# Minibinder designs against a Prevotella communis amidase

The target was N-acetylmuramoyl-L-alanine amidase from Prevotella communis.

Target sequence: MRHIKYIIINDSMPEVSRGKSSNIRIDNLGYHYVINSQGEMLNPIDVSNPANLTLETRNLKPETKHLKPQEVERLNACSIGVKYNGKLSDPRLRPLLLALLNELHQYYPEVTILAKSEYDRYHVRVRKDMNQLRRELSDMI

Starting binder sequence: MESAAGFLLRRFRARLERIRRRSRGDPARARRKARKMYRIYRKHMGQIGDFYDSEEERREVFRKLEEARDEVLRAR

Predicted starting complex, target first:
Amino acid sequence: MRHIKYIIINDSMPEVSRGKSSNIRIDNLGYHYVINSQGEMLNPIDVSNPANLTLETRNLKPETKHLKPQEVERLNACSIGVKYNGKLSDPRLRPLLLALLNELHQYYPEVTILAKSEYDRYHVRVRKDMNQLRRELSDMI
Amino acid sequence: MESAAGFLLRRFRARLERIRRRSRGDPARARRKARKMYRIYRKHMGQIGDFYDSEEERREVFRKLEEARDEVLRAR
């Protein structure tokens, strides 16, 4: 069983204007859980397997570009990946994310929950919207 | 692929089952925690309103949420 240190949430590039189901996008395939813009839940990777957080769209720099390949592999090995295809402020999708994170916390109570953009080797890229999410989740636990 | 409502209902039922297991021998604790989780999930079910296909589906999902809660509230 993998030792899970992180839940990594990728909230970049919401699929609100594309018209296609986000379960077809290749970057969704690197995540254990996907919440698409239509409120649907997908589970592309079993939690016993590593994430593949390096799958990014070609038009954006990956949030992990500053990491060496072996650092990315270690992150993949100790993380559960969540692709959230909406805005964190979306009142329709946010309850789904909170319910998922609450469930994962029941199995992995010691994990650190980060946006992918918050993770780097120095851990200094804190986002205010993510702090609000983590605080709200703490109140549910 | 799972719908928003289906996901929330499944997670609520799983959480109630966990509450019952952890509250064996303490039915007051089980009822208190079930009421708390019901309030949270009822709010979540309302917030996903645009994802329901019909008002009939919405009513049925809320009825199922109440049934799951009530099963715990009646348990000894």

All structures and changes in binding were computed, and none was measured experimentally.

## 1. Tyr41→Phe and His44→Phe

As a variant of the starting binder, the design with Tyr41→Phe and His44→Phe was predicted to bind more strongly. Both positions lay in helix 2. Tyr41 had only grazed target Ala99 and Asn102, whereas Phe41 rested against Ala99. Phe44 kept the histidine's contact with target Pro95 and added Leu98 and Met140. Nonpolar rings probably suited this hydrophobic patch, although neither mutation was tested alone. This design became the parent sequence.

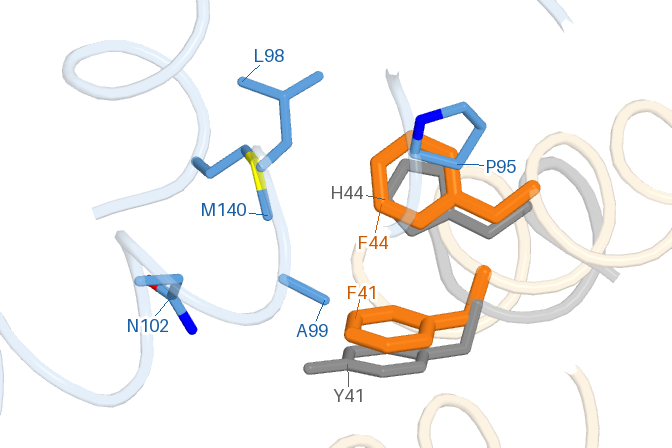
His44→Phe and Tyr41→Phe, with old side chains in gray, new ones in orange, and target Pro95, Leu98, Ala99, Asn102 and Met140 in blue. Dashes in these pictures mark polar contacts in a single prediction; only those that persist from model to model count as bonds in the text.

## 2. Phe44→Tyr and Phe51→Asp

After Phe44→Tyr and Phe51→Asp, the predicted affinity was far below that of the parent sequence. Phe51, in the loop after helix 2, had lain against target Gln38, Gly39, Arg92 and Leu93. The variant could not be placed reliably, so its contacts were unknown. Exchanging that ring for a charge may have been costly, as may adding a hydroxyl near target Leu98 and Met140. Neither mutation was kept.

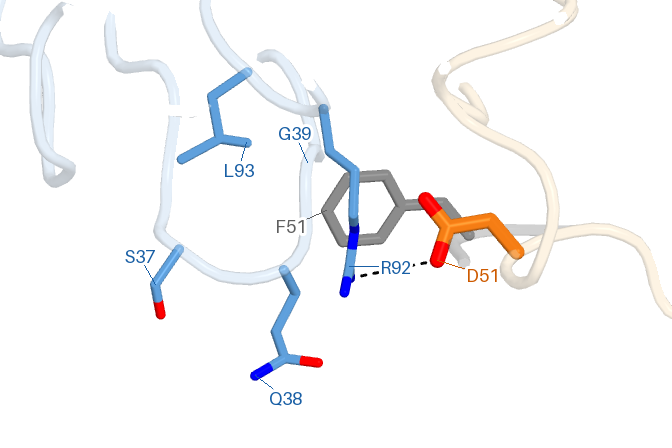
Phe51→Asp beside target Gln38, Gly39, Arg92 and Leu93.

## 3. Phe44→Leu and Glu71→Ala

Benchmarked against the parent sequence, the design with Phe44→Leu and Glu71→Ala ranked far lower for predicted binding. No dependable model of the complex emerged. Glu71, in helix 3, had made no lasting target contact, so suspicion fell on the loss of the ring spanning target Pro95, Leu98 and Met140. An effect of Ala71 on the binder's fold could not be excluded, and both mutations were dropped.

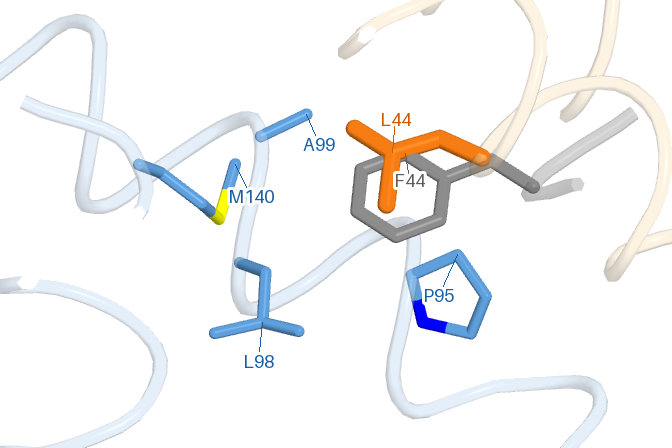
Phe44→Leu with target Pro95, Leu98, Ala99 and Met140.

## 4. Phe51→Asn

In the presence of Phe51→Asn, modelled binding appeared greatly diminished. This loop mutation alone left the binder without a well-defined position on the target. A short polar amide presumably could not replace the broad nonpolar face that had covered target Gly39, Leu93 and their neighbours. The parent sequence stood.

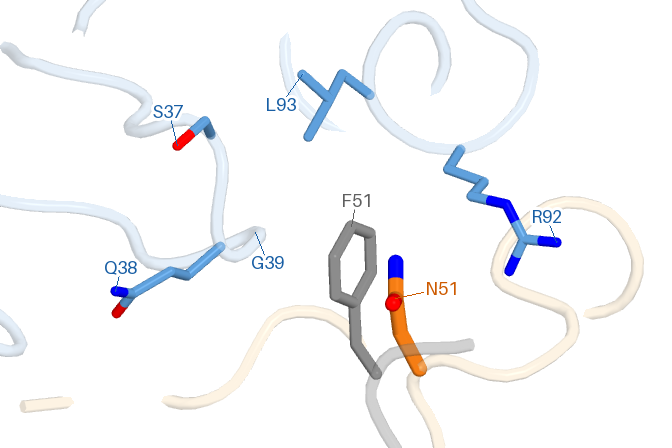
Phe51→Asn near target Gln38, Gly39, Arg92 and Leu93.

## 5. Arg18→Leu

Our calculations indicated that Arg18→Leu favored complex formation relative to the parent sequence. This helix 1 residue leaned on target Gln106 both before and after, so the contacts did not explain the gain. Leucine has fewer rotatable bonds than arginine and may have made the same contact with less loss of freedom. Leu18 joined the parent sequence.

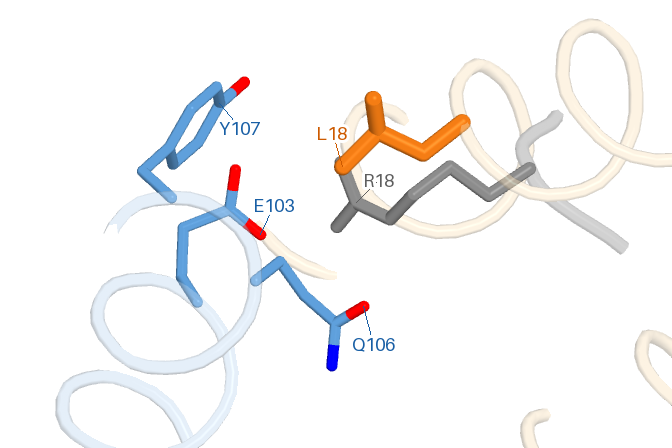
Arg18→Leu with target Glu103, Gln106 and Tyr107.

## 6. Arg11→Glu and Phe51→Arg

For Arg11→Glu with Phe51→Arg, the prediction was a large impairment of binding. Arg11, in helix 1, had formed a salt bridge with target Glu103; Glu11 still touched that residue but set one negative charge beside another. Arg51 traded the ring's packing for a hydrogen bond to the backbone of target Gln38 and brought positive charge near target Arg92. Binder Ala4 also lost its packing against target Gly39. Repulsion at either site plausibly contributed, and the parent sequence was retained.

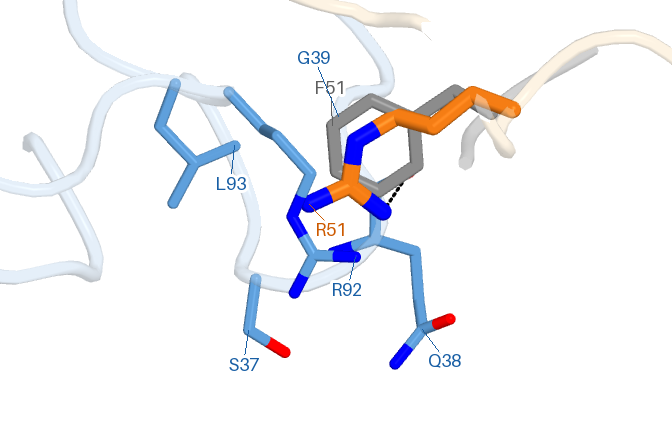
Phe51→Arg alongside target Gln38, Gly39, Arg92 and Leu93.

## 7. Met1→Val and Arg15→Asn

As a variant of the parent sequence, the design with Met1→Val and Arg15→Asn was a stronger predicted binder. At the N-terminus, Val1 lay against target Glu40 and Leu42, as methionine had. In helix 1, Arg15 had rested on target Gln106, whereas Asn15 hydrogen-bonded to both Asn102 and Gln106. Binder Arg22 meanwhile lost its hydrogen bond to Gln106. The short amide may have paired well with the target's amides, but its share of the gain was not isolated. Both mutations were carried forward.

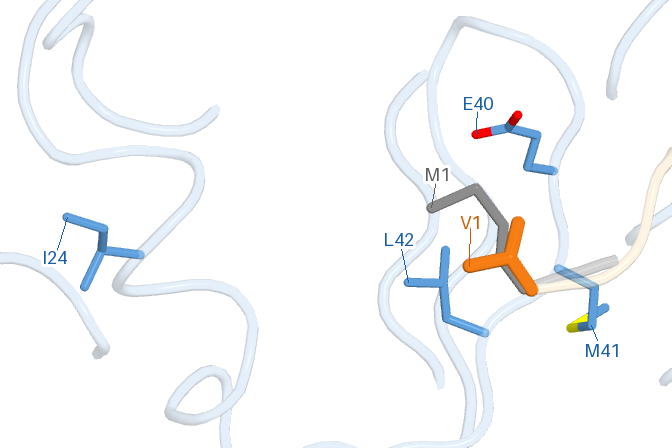
Met1→Val with target Ile24, Glu40, Met41 and Leu42.

## 8. Ala4→Leu and Phe41→Met

After Ala4→Leu and Phe41→Met, the computed affinity was much lower. Ala4, early in helix 1, had nestled against target Gly39 and Leu96, with a backbone hydrogen bond to Gly39, while binder Phe41 had covered target Ala99. The variant gave no trustworthy bound structure. Leucine may have been too bulky where the backbones met, though losing the ring could also have mattered. Both mutations were discarded.

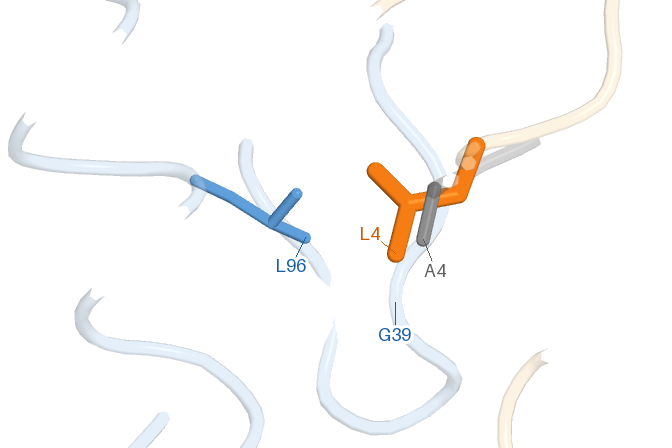
Ala4→Leu, overlaid on the parent's pose, with target Gly39 and Leu96.

## 9. Phe44→Ile and Phe51→Leu

Compared with the parent sequence, the design with Phe44→Ile and Phe51→Leu ranked far lower for computed binding. Its placement on the target was uncertain. Both side chains remained nonpolar, which suggested that hydrophobicity alone was insufficient at one or both sites, around target Pro95 and Gly39 respectively. The parent sequence kept its rings.

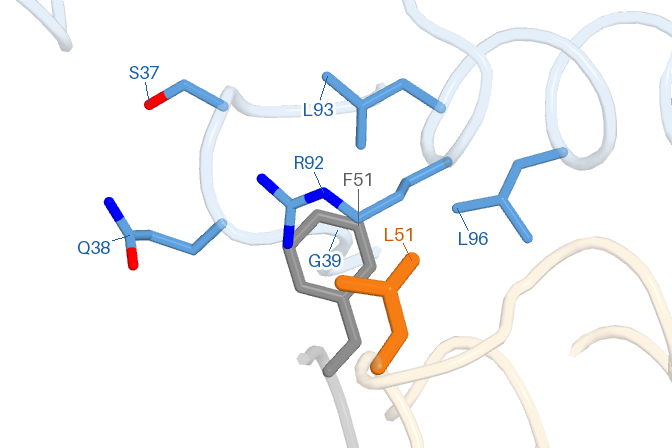
Phe51→Leu among target Gln38, Gly39, Arg92, Leu93 and Leu96.

## 10. Asn15→Arg and Leu18→Arg

With Asn15→Arg and Leu18→Arg present, predicted binding appeared diminished. Restoring these helix 1 arginines removed the hydrogen bonds from position 15 to target Asn102 and Gln106, which Arg15 merely brushed. Arg18 still lay on Gln106 and hydrogen-bonded to its backbone, and binder Ile48 gained contact with target Pro95, but these apparently did not compensate. The result agreed with designs 5 and 7, and the reversions were not kept.

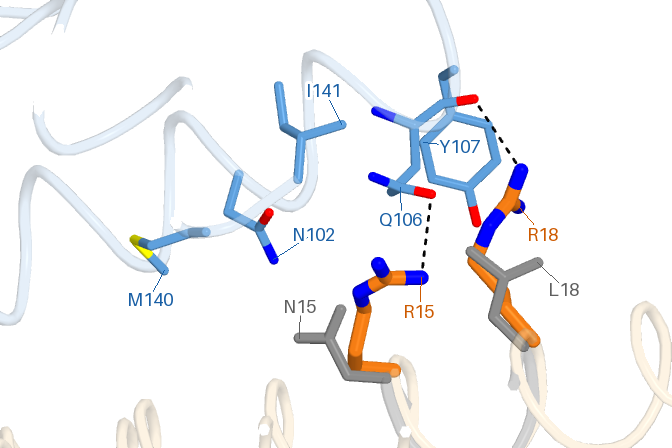
Asn15→Arg and Leu18→Arg with target Asn102, Gln106 and Tyr107.

## 11. Ser3→Leu and Phe51→Trp

Our calculations indicated that Ser3→Leu with Phe51→Trp disfavored complex formation. In the N-terminal loop, Ser3 had hardly reached target Gly39, while Leu3 settled against target Glu40. Trp51 met the same target residues as phenylalanine, but binder Ala4 no longer packed against Gly39. Either larger side chain could have disturbed that close fit. The parent sequence was unchanged.

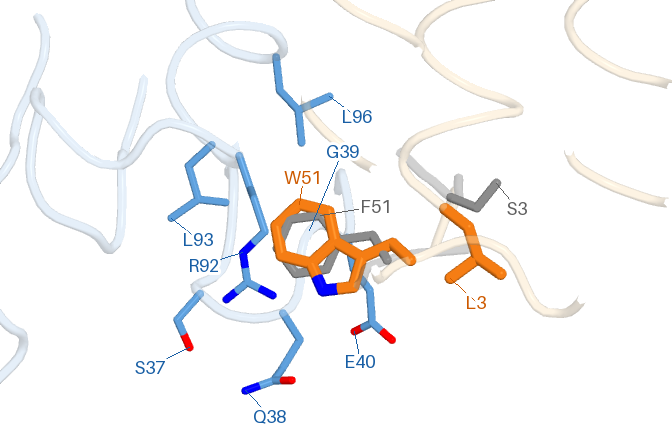
Phe51→Trp and Ser3→Leu with target Gln38, Gly39, Glu40, Arg92 and Leu93.

## 12. Leu8→Gly and Ile40→Lys

The computed verdict on Leu8→Gly with Ile40→Lys was a severe impairment. Leu8 in helix 1 had contacted target Leu96, and Ile40 in helix 2 had contacted target Met140. No reliable arrangement was found for the variant. Glycine removes the side chain and tends to destabilize helices, while lysine brings charge to a nonpolar contact, so either could have been responsible. Neither was adopted.

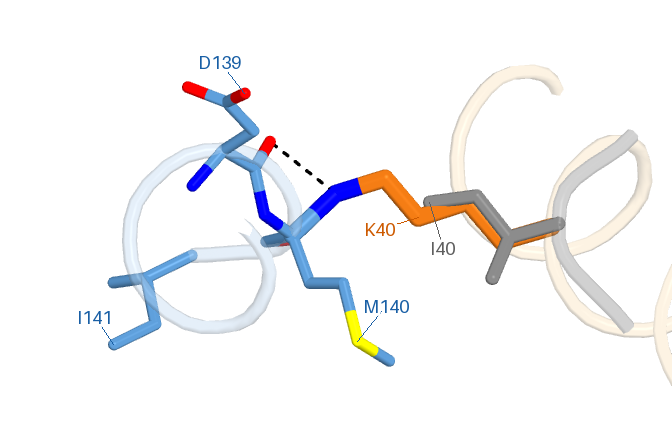
Ile40→Lys beside target Asp139, Met140 and Ile141.

## 13. Phe41→Tyr and Gln47→Asp

As a variant of the parent sequence, the design with Phe41→Tyr and Gln47→Asp was predicted to bind about equally well. In helix 2, Tyr41 preserved the contact with target Ala99. Gln47 had rested on target Pro95, whereas Asp47 only skimmed Pro91, Arg92 and Pro95, and binder Ile48 took up packing against that proline. Both positions seemed tolerant of these changes, unless opposing effects had cancelled. The parent sequence was retained.

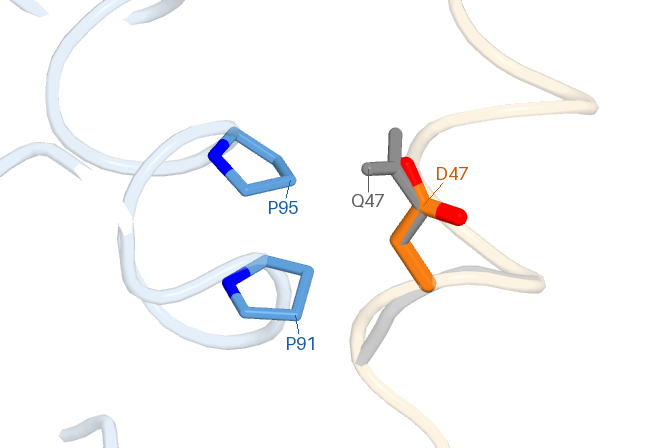
Gln47→Asp with target Pro91 and Pro95.

## 14. Phe7→Ile and Phe51→His

After Phe7→Ile and Phe51→His, the expected affinity fell sharply. From helix 1, Phe7 had spanned target Met41, Leu96, Ala99 and Leu100. The new contacts could not be assigned with confidence. Isoleucine may have underfilled that hydrophobic surface, and histidine, though aromatic, may have been too polar at position 51. Both mutations were set aside.

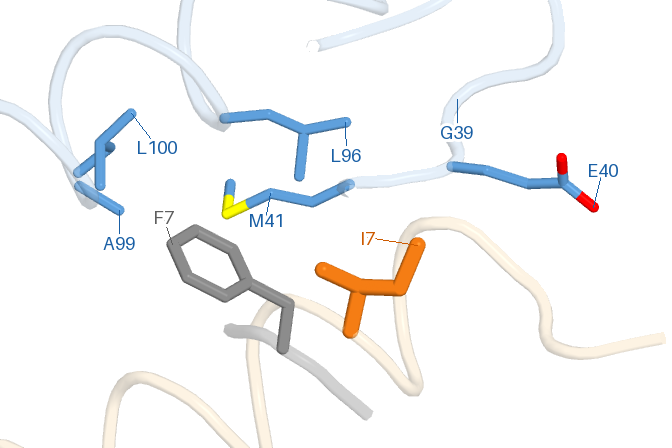
Phe7→Ile with target Met41, Leu96, Ala99 and Leu100.

## 15. Phe51→Ile

Benchmarked against the parent sequence, the Phe51→Ile design ranked far lower for modelled binding. Ile51 held no persistent target contact, and the binder shifted, losing the packing of Ala4 against target Gly39 and of Phe41 against target Ala99. Isoleucine is hydrophobic but branches next to the backbone, so it probably lacked the reach or shape for this site. It was not kept.

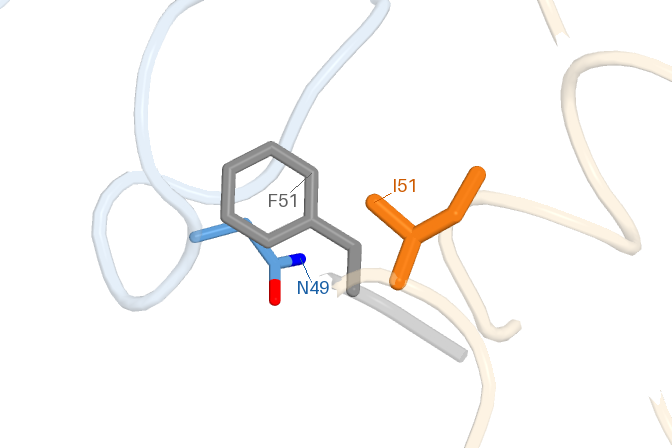
Phe51→Ile, with the parent binder overlaid on the new pose and target Asn49 drawn.

## 16. Ala4→Phe and Ile48→Val

In the presence of Ala4→Phe and Ile48→Val, computed binding appeared greatly reduced. The calculation settled on no credible complex. Ile48, in helix 2, had made only glancing contact with target Arg92 and Leu96, so crowding by Phe4 near target Gly39 seemed the likelier cause. This echoed design 8, though neither design isolated position 4. The parent sequence stood.

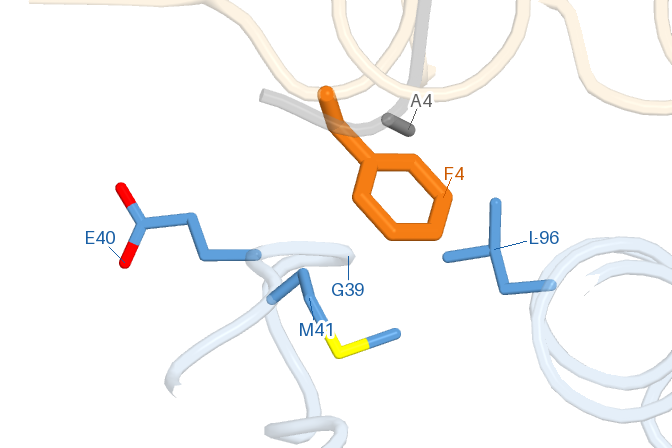
Ala4→Phe, overlaid on the parent's pose, with target Gly39, Glu40, Met41 and Leu96.

## 17. Leu8→Trp and Phe51→Gln

Our calculations indicated that Leu8→Trp with Phe51→Gln strongly disfavored complex formation. The bound geometry was unresolved. Tryptophan may have crowded target Leu96, where leucine had fitted, and glutamine placed a polar amide in the loop, as asparagine had in design 4. Neither mutation was carried forward.

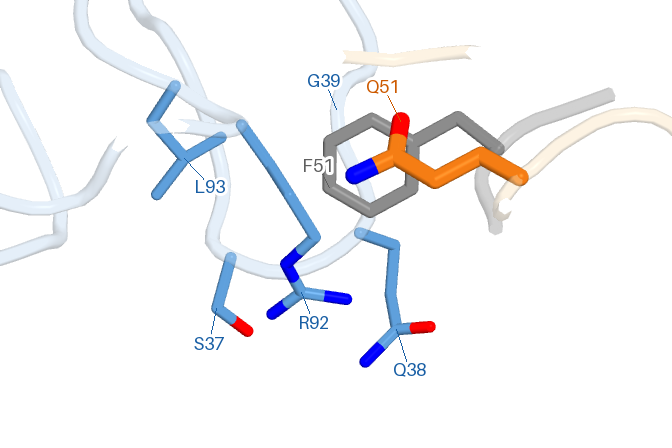
Phe51→Gln, overlaid on the parent's pose, with target Gln38, Gly39, Arg92 and Leu93.

## 18. Phe51→Met

For Phe51→Met, the predicted effect on binding was probably a wash. Met51 kept the contacts with target Gly39, Arg92 and Leu93 but not Gln38, and binder Arg11 gained contact with target Ala99. An aromatic ring therefore seemed dispensable here if a long, flexible, nonpolar chain could reach the same surface. Without a clear gain, Phe51 stayed.

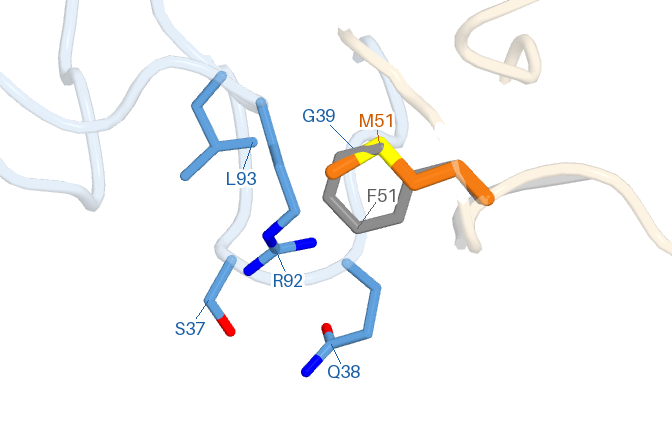
Phe51→Met beside target Gln38, Gly39, Arg92 and Leu93.

## The final design and what the predictions favored

The best design was design 7, carrying Met1→Val, Arg15→Asn, Arg18→Leu, Tyr41→Phe and His44→Phe. Its interface was modelled with confidence, and its predicted binding was far better than that of the starting binder.

Final sequence: VESAAGFLLRRFRANLELIRRRSRGDPARARRKARKMYRIFRKFMGQIGDFYDSEEERREVFRKLEEARDEVLRAR

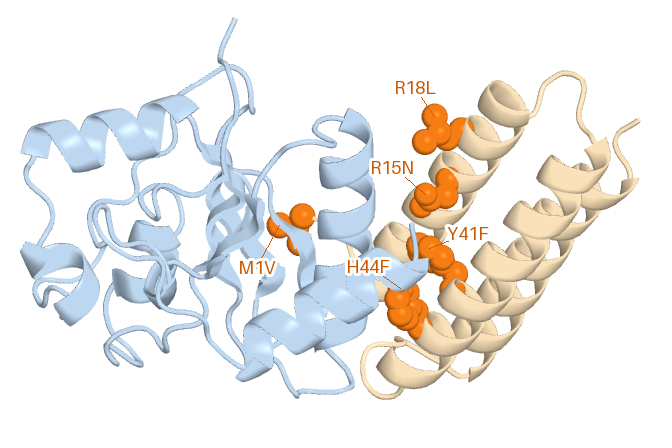
The whole final complex, with the target in pale blue, the binder in pale orange and side chains that differ from the start as orange spheres.

The predictions favored a binder that covered the target's hydrophobic helical face, with Phe7 and Leu8 around target Leu96, Phe44 across target Pro95, Leu98 and Met140, Ile40 on that same methionine, and an aromatic residue at position 41 over target Ala99. Most of this evidence came from paired mutations. Binder position 51 was the best defined: phenylalanine or methionine served, while asparagine or isoleucine alone sharply reduced predicted binding.

Around this core, the favored binder kept a small Ala4 and backbone hydrogen bonds from Glu2 and Ala4 to target Met41 and Gly39. It paired Arg11 with target Glu103 and Asp50 with target Arg92, and set Asn15 and Leu18 beside target Gln106 in place of arginines. The predictions argued against bulk at binder position 4, loss of the rings at 7 and 44, polar or β-branched residues at 51, and like charges facing target Glu103 or Arg92.